Client: A helix of my target, a bacterial GIY-YIG domain-containing protein, presents a phenylalanine to my nanobody.

The target sequence is MFFYVYILLSLKNGSLYIGFTTDLRKRFKQHNNGESEATKSFRPYTLIHYEAFLSEKDAKNREEYLKSGYGRRTIKKLLQNYLK

The starting nanobody is QWQLVESGGGLVQAGGSLRLSCTASGFSISPFILAWYRQTAGNEREWVAFITPSGDTYYAKSVKGRFTISRDNAKNTVYLQMNSLKPEDTAVYYCATHRFDVETMKLRSYWGQGTPVTVSS

Computed backbone of the complex, before any changes:
């Protein structure tokens, strides 16, 4: 069983949302169906990055890091060639 | 030089169907999401549908079950099949792609010129 940390990009305003789930396809659909208060106002979203972990603790630690100010630099590096 | 050109709009009676096409030039659509938006007079553009590079599709609630988005990367083209059309679907339809500039952390959007669709009762 994998634990996923993912990054969504709002196509409405360009904001990023970082989240955690055990079922990536289901959770992505929930966001775009308006089932999350955090994301419903800036739909639609596209999935631009995800990481899979066998350890829930490692995934939660990664989520916290990516939400931090230092995580912003990591996100910039992860996406530098895809979104250029 | 990135261009998107829509076609296939026109006048159609309620209950009818139309297929919109959007062809890209100056870039390959393959790694990008493609989306359809529509705009009625005096209102903001509203999202209609988008399709991911892997082919997953997503729809606004108002069109789900009636509209189908698809892509043909070999033809550099995205389509919107619109069935069971209603007068409230009357709008100018735009195709778009979006590019996130990681240096500025800003979204850049590329739009076609639009293709008008009128659904008469």
């Amino acid at each position: 069983m994998f634990f996923y940390v993912y990054i969504l990009l709002s196509l409405k305003n360009g904001s990023l949302y970082i989240g955690f789930t055990t079922d990536l396809r289901k959770r992505f659909k929930q966001h775009n169906n308006g089932e999350s208060e955090a994301t419903k106002s800036f739909r639609p979203y596209t999935l631009i990055h995800y990481e899979a972990f066998l350890s829930e603790k490692d995934a939660k630690n990664r989520e916290e890091y990516l939400k931090s100010g230092y995580g912003r630099r990591t996100i910039k590096k992860l996406l530098q060639n895809y979104l250029k | 030089q990135w261009q998107l050109v829509e076609s296939g709009g026109g006048l159609v009676q309620a209950g009818g169907s139309l297929r919109l096409s959007c062809t890209a030039s100056g870039f390959s659509i393959s790694p990008f999401i493609l989306a359809w938006y529509r705009q009625t007079a005096g209102n903001e553009r509203e999202w209609v549908a988008f399709i991911t590079p892997s082919g997953d599709t997503y729809y606004a609630k108002s069109v789900k079950g009636r509209f189908t988005i698809s892509r043909d990367n070999a033809k550099n083209t995205v389509y919107l099949q619109m069935n069971s059309l209603k007068p409230e679907d009357t709008a100018v339809y735009y195709c778009a792609t979006h590019r996130f500039d990681v240096e500025t952390m800003k979204l850049r959007s590329y739009w076609g010129q639009g293709t008008p669709v009128t659904v008469s009762s």

How do they meet?

Consultant: The structures and changes in binding I describe are all predictions, with no measurement behind them. That phenylalanine, target F28, lies against F50 and Y58 of the binder's CDR2 loop. The binder's CDR3 loop covers a largely hydrophobic surface that includes target L9, L11, L16, L79 and L83.

Client: The first candidate combines H98->V and M105->D in CDR3. H98 rests on target L11, and M105 on target L16 and R72. Does the pair improve complementarity?

Consultant: No, predicted binding worsens, and no reliable binding arrangement emerges. Aspartate might suit target R72, but it probably sits poorly beside L16. Neither replacement can be blamed individually.

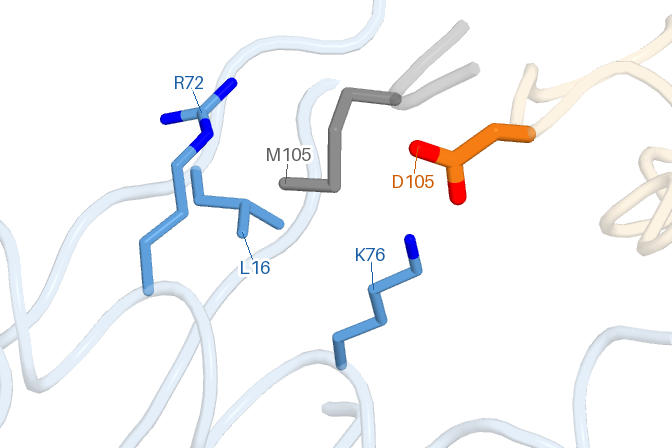
Binder M105->D, laid onto the earlier pose near target L16, R72 and K76, with the old side chain gray, the new one orange and target residues blue. Each close-up shows one of several predicted models, with close polar atoms joined by dashes; the discussion ignores those that don't recur across predictions.

Client: In CDR1, P31 has no consistent target contact. Is the P31->N candidate going to bind worse?

Consultant: Yes, it is predicted to, and its placement becomes uncertain. Contacts do not explain this, though proline restricts the backbone and may help shape the loop.

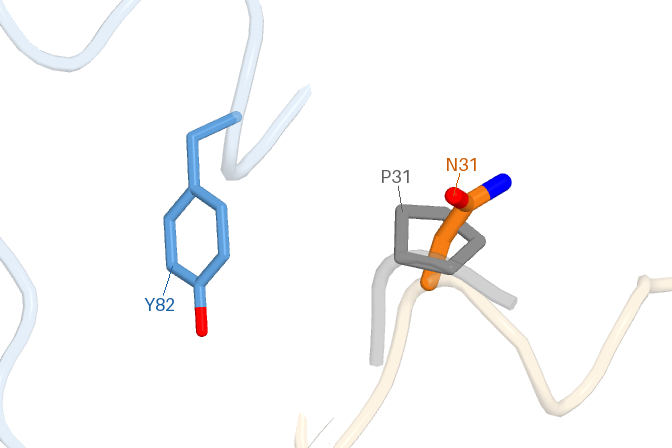
Binder P31->N, shown with target Y82.

Client: I33 in CDR1 touches target T46, while F50 in CDR2 lies against target F28, P44, Y45 and T46. Would I33->M with F50->I be a gain or a loss?

Consultant: A predicted loss, with no dependable model of the complex. Isoleucine may be unable to cover the patch that the flat ring spans, although the flexible methionine could also contribute.

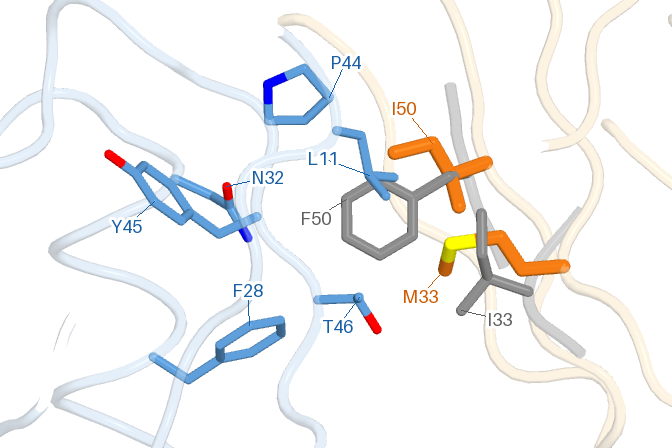
Binder F50->I and I33->M among target L11, F28, N32, P44, Y45 and T46.

Client: L107 in CDR3 sits against target L11 and G14. Is L107->I affinity-enhancing, affinity-reducing or neutral?

Consultant: Affinity-reducing, by prediction, and the binder has no clear position. Isoleucine is similarly hydrophobic but branches closer to the backbone, which suggests that shape matters here.

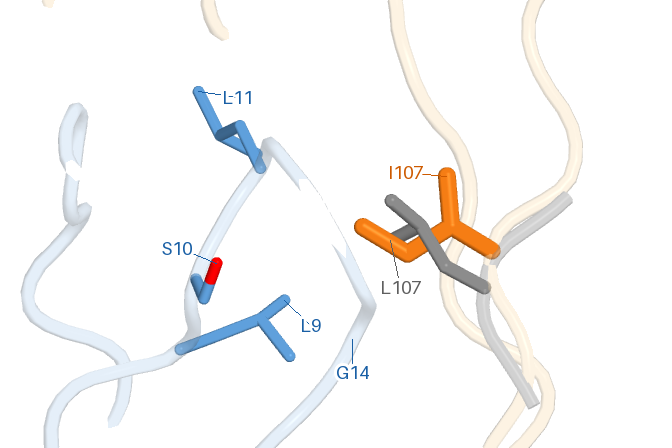
Binder L107->I beside target L9, S10, L11 and G14.

Client: In CDR2, T57 makes no regular target contact and Y58 leans on target F28. Do T57->V and Y58->D make the nanobody bind better?

Consultant: Yes, predicted binding goes up greatly, and this becomes the running best. D58 forms a salt bridge with target K29 and a hydrogen bond to N32, while V57 grazes K29. Binder F32 and I33 also gain packing on target L83. Polar pairing with the helix is a plausible reason, but the two replacements are not separated here.

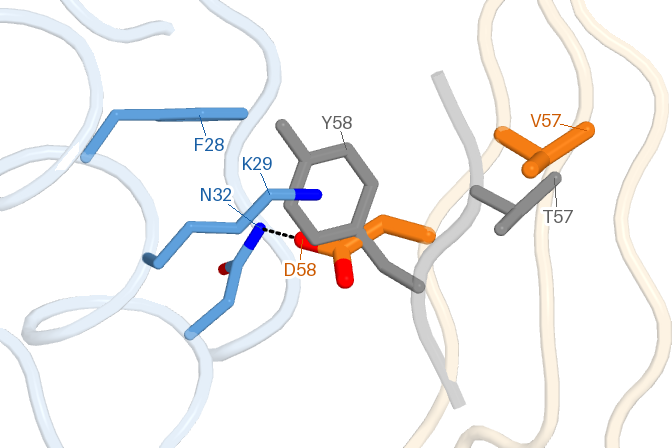
Binder Y58->D and T57->V facing target F28, K29 and N32.

Client: On that new base, take D56->F with V57->T in CDR2. D56 has no steady partner, and V57 only brushes target K29. Should this count as a gain-of-binding candidate?

Consultant: No, it is predicted to lose binding. F56 reaches target F28, and T57 makes no lasting contact. Meanwhile, target L83 loses its packing with binder F32 and I33 and its backbone hydrogen bond with binder F100, so the binder may be seated differently.

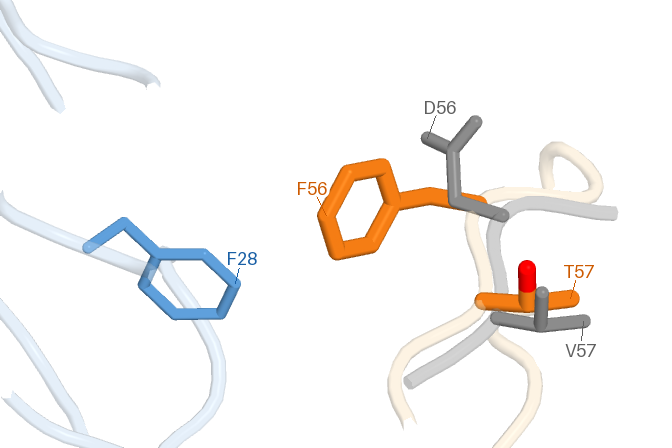
Binder D56->F and V57->T near target F28.

Client: Binder F50 now covers target L11, P44, Y45 and T46, and V102 in CDR3 meets target K76, L79 and Q80. Does F50->T with V102->Q improve the fit?

Consultant: No, computed binding worsens sharply, leaving no trustworthy pose. Both replacements put polar groups where hydrophobic side chains pack, probably weakening separate patches at once. Their individual shares are unknown.

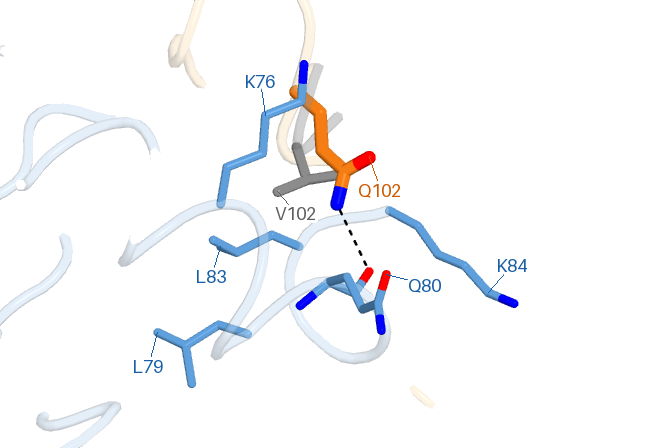
Binder V102->Q with target K76, L79, Q80, L83 and K84.

Client: Binder D58 has its salt bridge to target K29 and hydrogen bond to N32. Is D58->Q going to bind worse?

Consultant: No, it is predicted to bind better, so the running best now carries V57 and Q58. Glutamine keeps the bond to target N32 and packs against F28, although the salt bridge goes, as does binder F100's packing on target L83. Its longer, neutral side chain seems to suit a spot with both aromatic and polar neighbours.

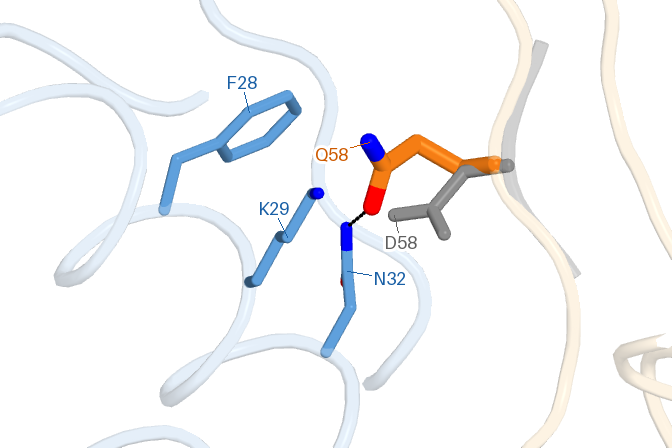
Binder D58->Q beside target F28, K29 and N32.

Client: R99 in CDR3 only skims target L83 and K84 in this design. Would R99->Y be a gain or a loss?

Consultant: A large predicted loss. Y99 just brushes target K84. Binder F100 regains packing on target L83 but loses its backbone bond there, binder F32 leaves L83, and binder M105 trades target L16 for K76. I infer that the replacement disturbs how the surrounding loop sits.

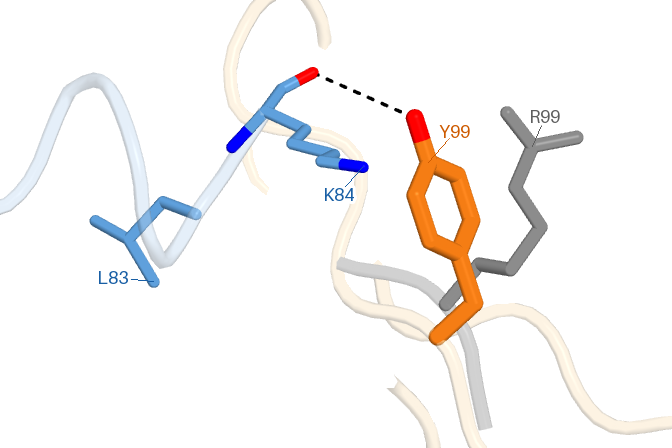
Binder R99->Y near target L83 and K84.

Client: E103 in CDR3 has a backbone hydrogen bond to target K76. How would you classify the effect of E103->R on affinity?

Consultant: It is expected to be affinity-reducing. R103 hardly reaches target K76, and target L83 loses both binder F32's packing and binder F100's backbone bond. A positive charge in place of a negative one near a lysine may push the loop away.

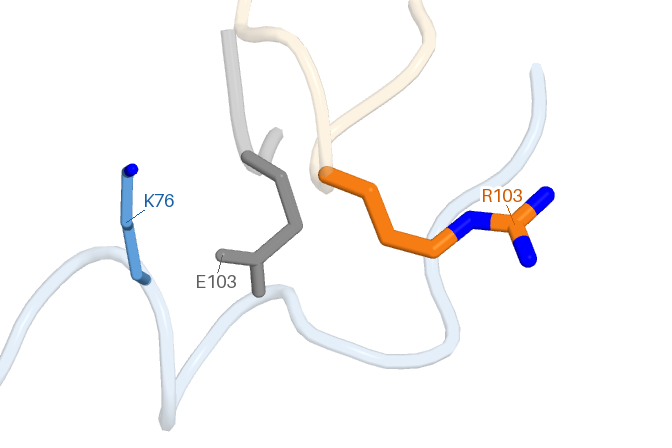
Binder E103->R next to target K76.

Client: Binder D56 still has no regular target contact. Does D56->F on its own make binding better?

Consultant: No, it binds far worse in the prediction. F56 again meets target F28, while binder E103 loses its bond to target K76. Those changes hardly explain so large a drop, but both candidates with this added aromatic contact fare poorly.

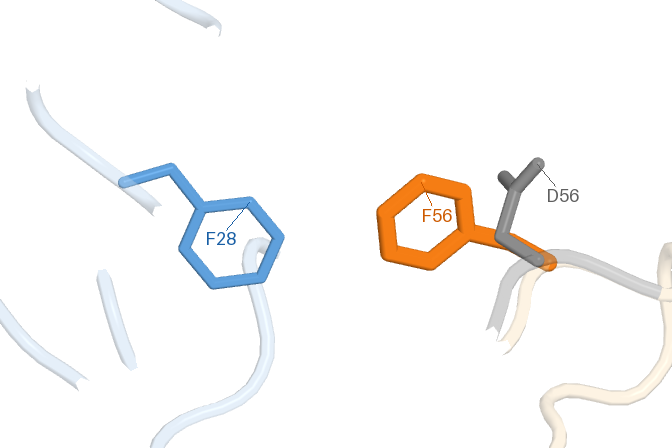
Binder D56->F alongside target F28.

Client: Binder Q58 touches target F28 and hydrogen-bonds to N32. Should Q58->Y, restoring the starting residue, be considered a gain of binding?

Consultant: No, it loses a great deal of predicted binding. Y58 keeps the contact with target F28 but lacks the bond to N32. Binder F100's backbone bond to target L83 also goes, though binder M105 gains packing on target R72 and K76. Since binder V57 stays, this isolates position 58, where bonding to target N32 probably helps both glutamine and aspartate.

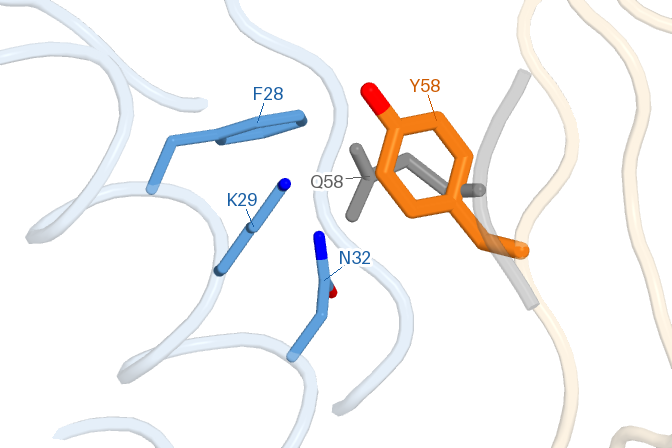
Binder Q58->Y with target F28, K29 and N32.

Client: Binder P31 now lightly touches target L83, and binder E103 has its backbone bond to target K76. Does combining P31->N and E103->R improve complementarity?

Consultant: No, modelled binding worsens, as it does with each separately. N31 has no stable contact, and R103 only grazes target K76. Binder M105 picks up K76, but binder F32's packing and F100's backbone bond at target L83 disappear. The pattern resembles E103->R alone, so charge repulsion may again contribute.

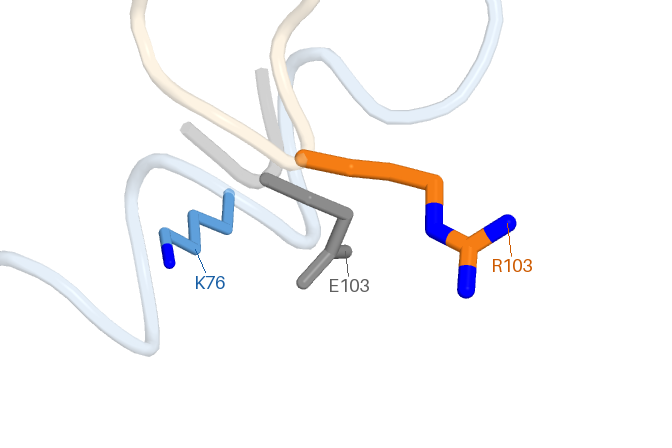
Binder E103->R, shown with target K76.

Client: T104 in CDR3 makes no persistent contact with the target. Is T104->R going to bind worse?

Consultant: No, predicted binding is about equal, and the running best keeps T104. R104 finds no partner either, while binder F100 shifts its packing from target G14 to L79. This position probably faces solvent, leaving room for a long, charged side chain.

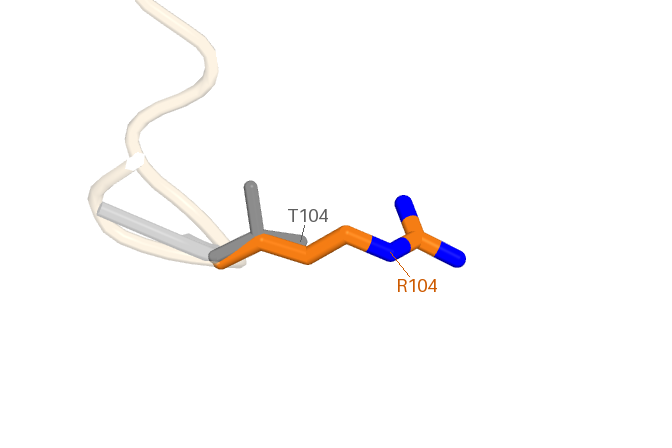
Binder T104->R, with no target residue close enough to draw.

Client: Binder Q58 engages target F28 and N32, and S109 in CDR3 just reaches target L11. Would Q58->D with S109->T be a gain or a loss?

Consultant: A large loss in the prediction, with no convincing pose. Aspartate already compares poorly with glutamine here, yet it allows a defined complex in an earlier candidate. Threonine's extra methyl group may therefore add a penalty, though it is not tested alone.

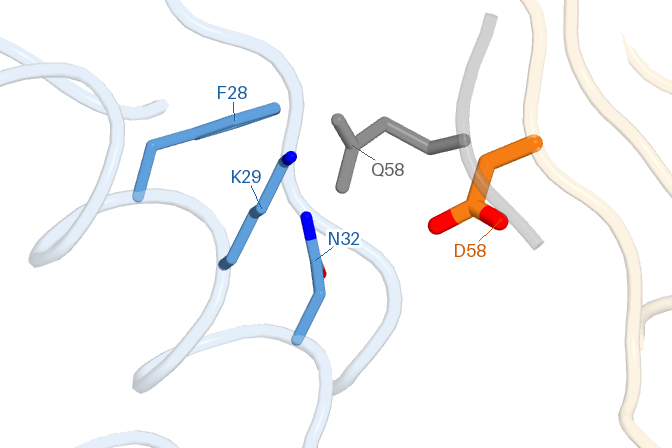
Binder Q58->D near target F28, K29 and N32.

Client: F100 in CDR3 lies on target L9 and G14, and its backbone bonds to that of target L83. Is F100->G affinity-enhancing, affinity-reducing or neutral?

Consultant: Strongly affinity-reducing, as computed, and the binder cannot be placed reliably. Glycine removes the ring and frees the backbone, which probably undermines both the packing and the hydrogen bond.

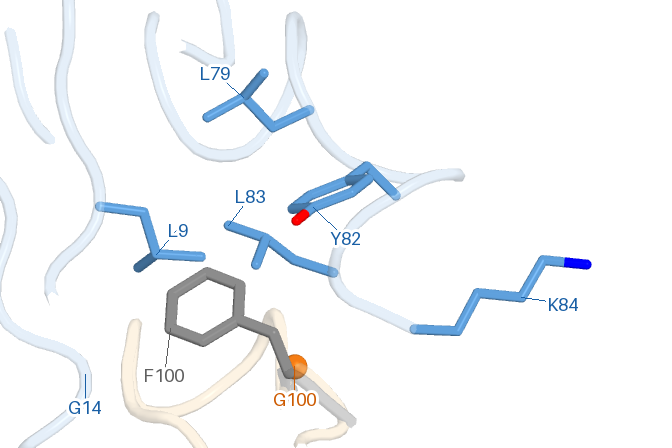
Binder F100->G among target L9, G14, L79, Y82, L83 and K84.

Client: Which design is best overall?

Consultant: The one carrying T57->V and Y58->Q. It is predicted to bind far better than the start, with a confidently modelled interface.

Its sequence is QWQLVESGGGLVQAGGSLRLSCTASGFSISPFILAWYRQTAGNEREWVAFITPSGDVQYAKSVKGRFTISRDNAKNTVYLQMNSLKPEDTAVYYCATHRFDVETMKLRSYWGQGTPVTVSS

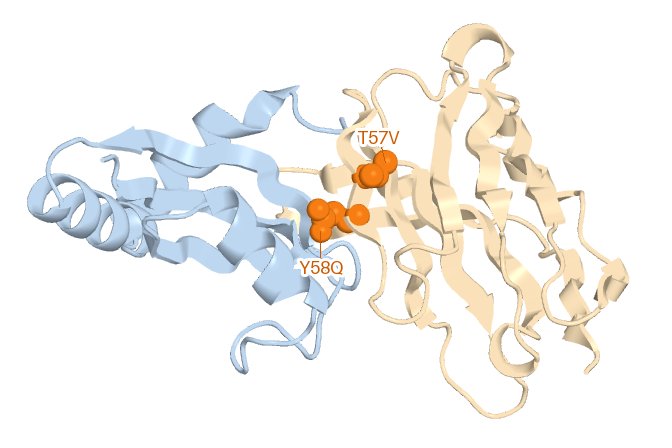
The whole final complex, with the target pale blue, the binder pale orange and the side chains that differ from the start as orange spheres.

Client: What does this target want from a binder?

Consultant: The predictions favor glutamine at binder position 58, where it can both pack on target F28 and hydrogen-bond to N32. Binder V57 accompanies it, with no separately established benefit. They also favor keeping the binder's hydrophobic surface: aromatic F50 against target P44, Y45 and T46, aromatic F100 against target L9 and G14, and leucine at 107 against target L11. Binder I33, H98, V102 and M105 add packing, although their replacements come only in pairs. Binder F32's packing and F100's backbone bond at target L83 look worth preserving, since several poorer candidates lose them.

On the binder, the predictions argue against phenylalanine at 56, tyrosine at 58 or 99, arginine at 103, asparagine for the proline at 31, and small or polar replacements for the hydrophobic packing residues. Position 104 tolerates arginine, but having little contact with the target does not by itself make a position safe to change.